The target was an Fe2OG dioxygenase domain-containing protein from Gammaproteobacteria. Its site combined an acidic helix near the N terminus, a largely hydrophobic patch where another helix runs into a loop, and the C-terminal tail.

Target sequence: MPQQGLTPDALDKLADDLSDKGYCLTPGLLPLDIAQQLLTEVSQLNQHCFEPAGIGRELQQQQNQFVRTDAIHWLNGKTPAQQAFILLMENLRLAINRRLFMGLFDYECHFAQYRPGDFYKKHLDAFKGRTNRVLSTVLYLNPGWSSCDGGELLMYEQGTPQPFLKVTPLFGQMLIFLSERFPHEVRPAMRNRYSIAGWFRVNASIGGAIDPPA

Starting minibinder, 64 residues: GMTDAERKREIRRRIRRAEFGILRFKGRIRQHEADPDGTGADKQDMLRKLATLKARVADLEAQL

At the start, binder helix 1 set R13 and R17 against target D12 and D16, F20 against target S19, L100 and M102, and R28 against target V202. From helix 2, L53 and R56 met target F101. All structures and effects on binding were computed, and none was tested by experiment. Each mutant was made from, and compared with, the best design so far, called the reference.

## Mutant 1: K49F

K49F improved the modelled interface. The lysine, on binder helix 2, had made no lasting contact, whereas the phenylalanine lay against I206 and I210 in the target's tail. Binder F25 also gained contact with I206. Covering these aliphatic side chains with a nonpolar ring probably explained the gain, and the mutation was kept.

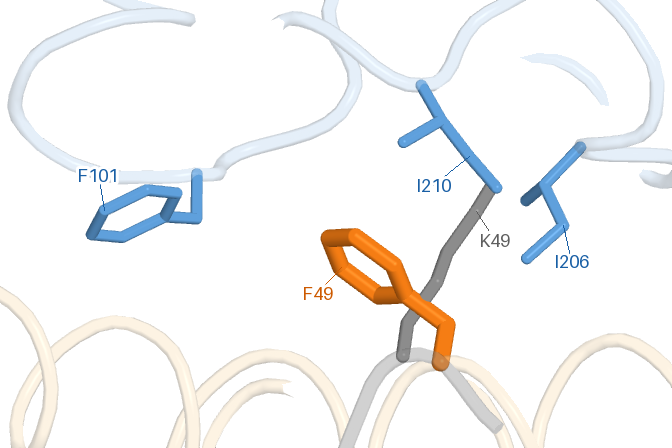
K49F beside target F101, I206 and I210, with the old side chain in gray, the new one in orange and target residues in blue. The close-ups each come from a single predicted structure, whose polar contacts are dashed; some don't hold up in repeat predictions, and the text doesn't count them.

## Mutant 2: R24N

R24N ranked higher and became the reference. On binder helix 1, the arginine had formed a salt bridge with target E180, while the asparagine only grazed target M102. Losing a salt bridge does not explain a gain, though a long, charged side chain may have been costly beside this hydrophobic patch.

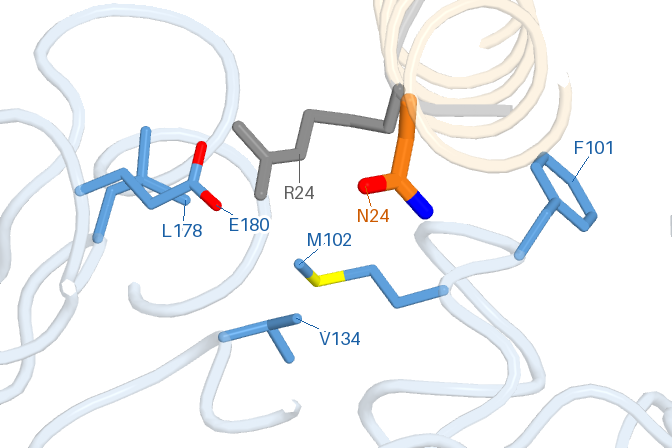
R24N with target F101, M102, V134, L178 and E180.

## Mutant 3: F20R

F20R was predicted to diminish binding sharply and was dropped. Binder F20 had nestled among target L18, S19, L100, M102 and L178, but the mutant could not be placed reliably on the target. Burying a charge in that mostly nonpolar pocket was the likely problem.

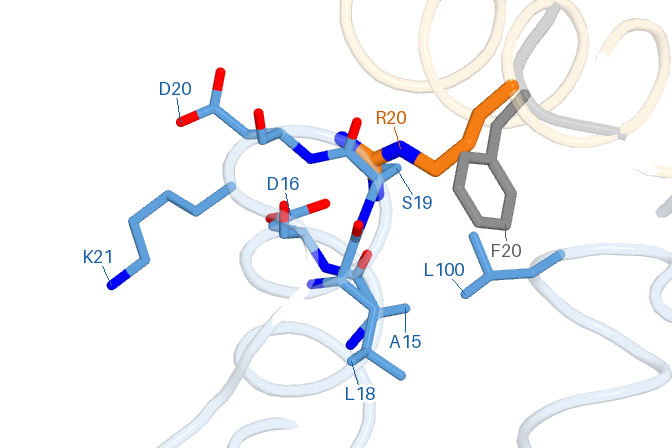
F20R laid onto the reference pose, near target D16, L18, S19 and L100.

## Mutant 4: L53Y

With L53Y, the design ranked far lower, so the leucine stayed. It had rested against target F101 from helix 2, and the tyrosine mutant had no convincing binding mode. The larger ring or its hydroxyl may not have fitted between F101 and the target's tail.

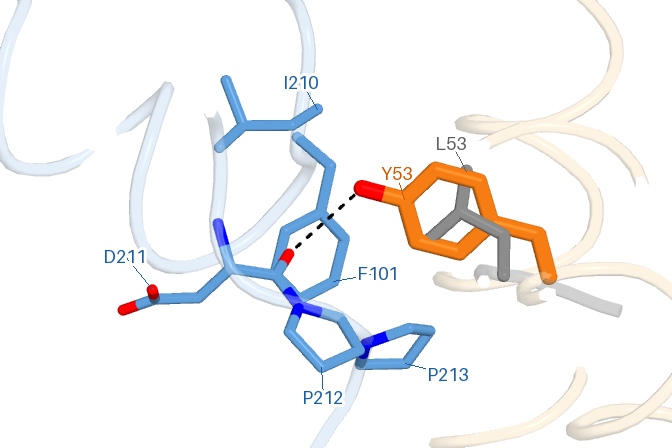
L53Y with target F101 and tail residues I210 to P213.

## Mutant 5: R13E and R28E

Together, R13E and R28E made the design far less likely to bind, by the model, and neither was kept. Binder R13 had formed a salt bridge with target D12 and touched D16. Binder R28 had hydrogen-bonded to the backbone of target M102 and N203 and leaned on V202.

The mutant's placement was uncertain. Glutamate would be expected to repel the aspartates and could not donate those hydrogen bonds, but the cost of each mutation could not be separated.

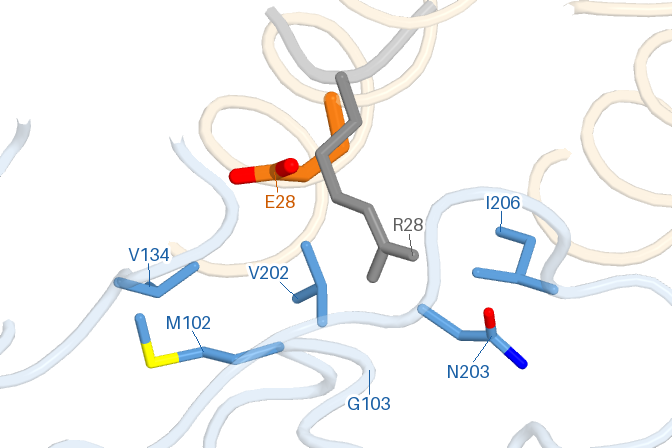
R28E, from the double mutant, with target M102, V202 and N203.

## Mutant 6: R28Q

The modelled interface deteriorated with R28Q, and the arginine was retained. Glutamine preserved the contact with target V202 and the hydrogen bond to the M102 backbone, but lost the bond to N203. Elsewhere, binder N24 gained a bond to the M102 backbone, while binder D45 lost contact with target I206. Arginine's longer reach to the tail seemed to matter.

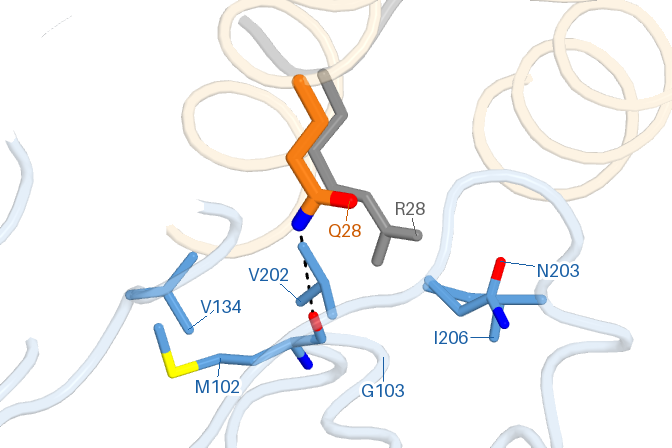
R28Q among target M102, V202, N203 and I206.

## Mutant 7: R17W

R17W was predicted to boost binding and was carried forward. Binder R17 had formed salt bridges with target D12 and D16, but also sat close to the positive charge of target R99. Tryptophan spread across target D12, A15, R99 and L100 and hydrogen-bonded to D16. Relief of the repulsion and broader packing plausibly outweighed the lost salt bridges.

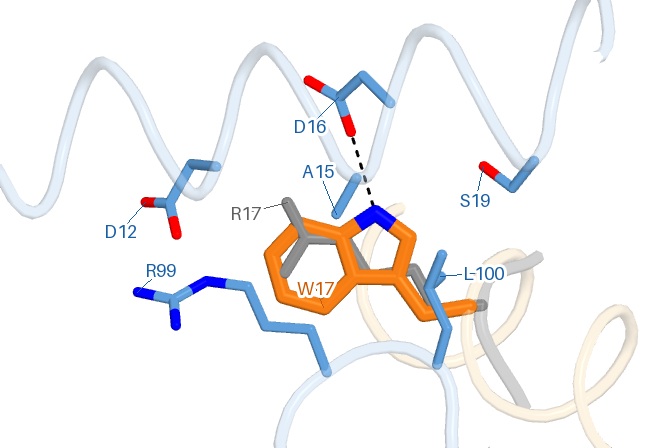
R17W with target D12, A15, D16, R99 and L100.

## Mutant 8: R56K

R56K left the ranking about the same and was not adopted. Like the arginine on helix 2, lysine touched target F101 and P213. It added a hydrogen bond to the backbone of target A214, which was perhaps worth little at an exposed chain end.

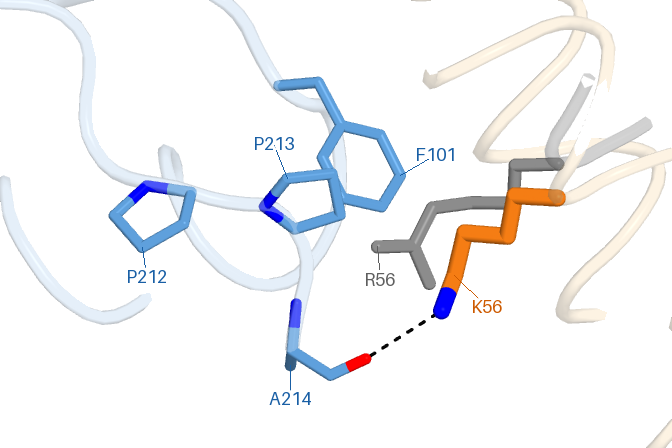
R56K beside target F101, P213 and A214.

## Mutant 9: N24S and R56K

Predicted binding was essentially unchanged by N24S with R56K, and the reference stood. Serine, like asparagine, only brushed target M102. Lysine again bonded to the target A214 backbone, this time without the F101 and P213 contacts. Since R56K alone had been neutral, the two small polar residues appeared interchangeable at position 24.

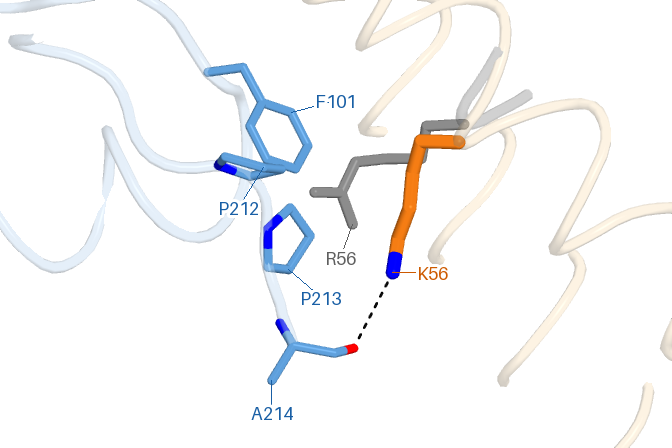
R56K, made alongside N24S, with target F101 and P212 to A214.

## Mutant 10: F25Y

F25Y ranked level with the reference and was set aside. From helix 1, the phenylalanine had touched target I206 and I210, while tyrosine kept only I206. Either ring seemed adequate here, and the hydroxyl brought no evident benefit.

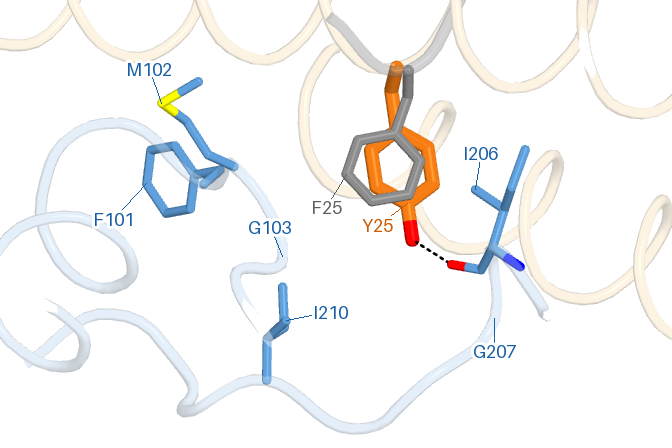
F25Y near target F101, I206 and I210.

## Mutant 11: N24F and D45A

The mutant carrying N24F and D45A was predicted to bind more tightly and became the reference. Where asparagine had skimmed target M102, F24 settled against both M102 and V134. On helix 2, A45 made firmer contact with target I206 than the aspartate had.

The gain came although binder F25 lost contact with I206 and binder R28 lost its bond to the M102 backbone. Both mutations matched nonpolar side chains to nonpolar surface, a likely benefit, but neither was tried alone.

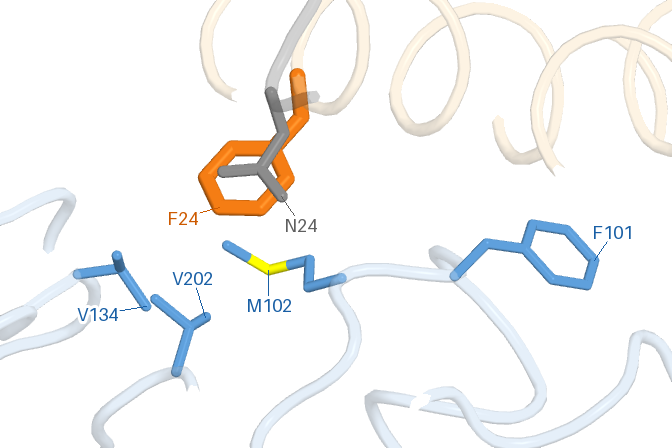
N24F, from the double mutant, with target F101, M102, V134 and V202.

## Mutant 12: R56M

R56M made no appreciable difference to predicted binding, so the arginine remained. Methionine held the contact with target F101 and added P213, while binder F49 and L53 reached target P212 and P213, respectively. The charge at position 56 looked dispensable, and the extra proline contacts apparently counted for little.

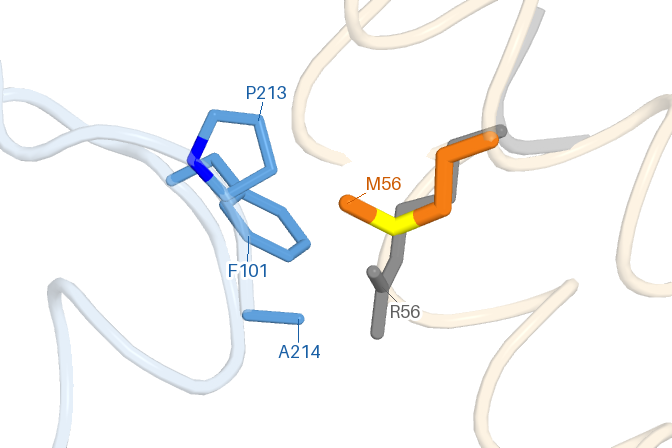
R56M with target F101, P213 and A214.

## Mutant 13: F20W

The F20W mutant was predicted to bind much more weakly and was discarded. Tryptophan retained the contacts with target S19, L100, M102 and L178 and added a hydrogen bond to the S19 backbone. The contacts therefore did not account for the loss, although the larger ring may have crowded the pocket.

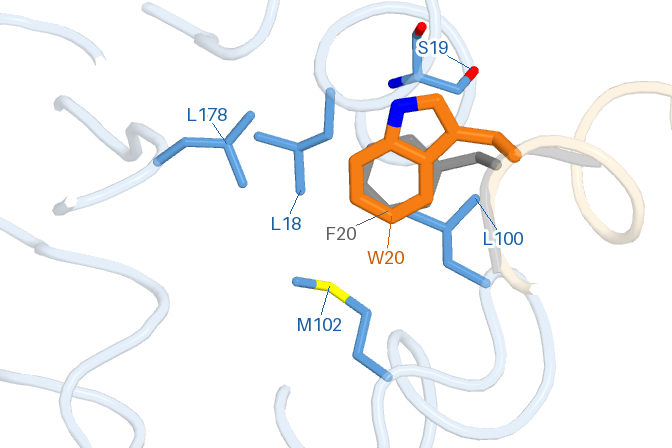
F20W among target L18, S19, L100, M102 and L178.

## Mutant 14: W17F and G21E

Combining W17F with G21E ranked far lower, and both were rejected. No dependable bound arrangement emerged. Phenylalanine could not supply the hydrogen bond from binder W17 to target D16. Binder G21 had lightly touched target L100 and F101, where a glutamate would add bulk and charge against nonpolar side chains. Either mutation, or both, could have been responsible.

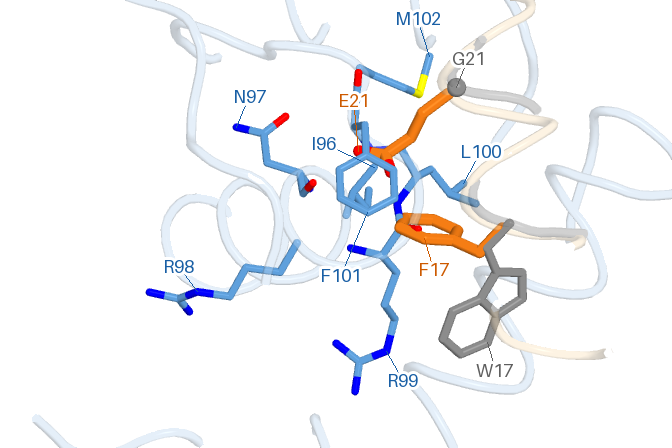
The W17F and G21E mutant laid onto the reference pose, near target R99, L100, F101 and M102.

## Mutant 15: R56I

With R56I, the modelled interface neither improved nor deteriorated, and the reference was unchanged. Isoleucine kept the arginine's contact with target F101 and also reached P213. As with lysine and methionine, the result suggested a tolerant position.

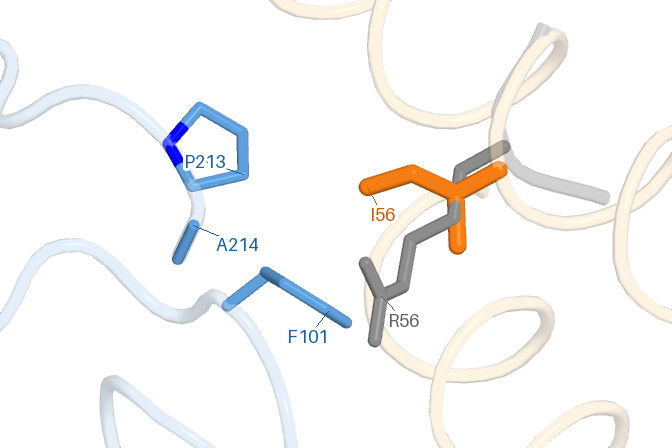
R56I next to target F101, P213 and A214.

## The final design and what the predictions favored

The best design was mutant 11, which carried R17W, R24F (by way of asparagine), D45A and K49F. It ranked far higher than the start, and its interface was predicted with confidence.

Final sequence: GMTDAERKREIRRRIRWAEFGILFFKGRIRQHEADPDGTGADKQAMLRFLATLKARVADLEAQL

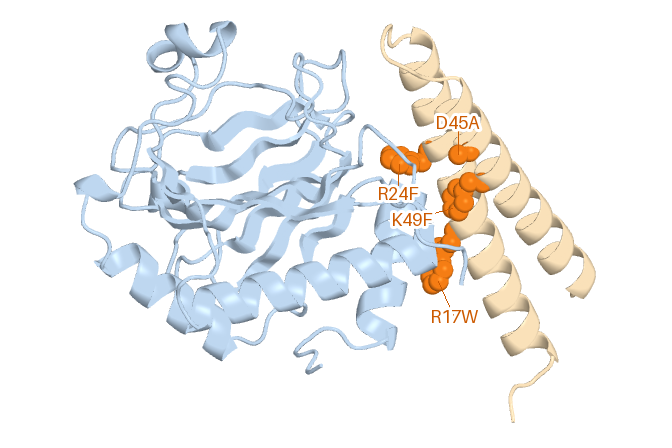
The whole final complex, with the target in pale blue, the binder in pale orange and side chains that differ from the start as orange spheres.

On binder helix 1, the predictions favored an aromatic stripe: tryptophan at 17 between target D16 and R99, phenylalanine at 20 against target L100, M102 and L178, and phenylalanine at 24 over target M102 and V134. Polar contacts flanked it, with binder R13 at the target's aspartates, R28 at the target N203 backbone and Q31 at target E180.

On helix 2, they favored nonpolar side chains facing target F101, I206 and I210: phenylalanine at 49, leucine at 53 and alanine at 45, the last supported only together with F24. Position 25 accepted phenylalanine or tyrosine, and position 56 accepted basic or aliphatic side chains.

By the model, the choices to avoid were arginine or tryptophan at 20, arginine at 24, glutamine at 28 and tyrosine at 53, along with paired glutamates at 13 and 28, and W17F combined with G21E. Overall, well-sized hydrophobic side chains were a better guide to predicted binding than additional salt bridges or hydrogen bonds.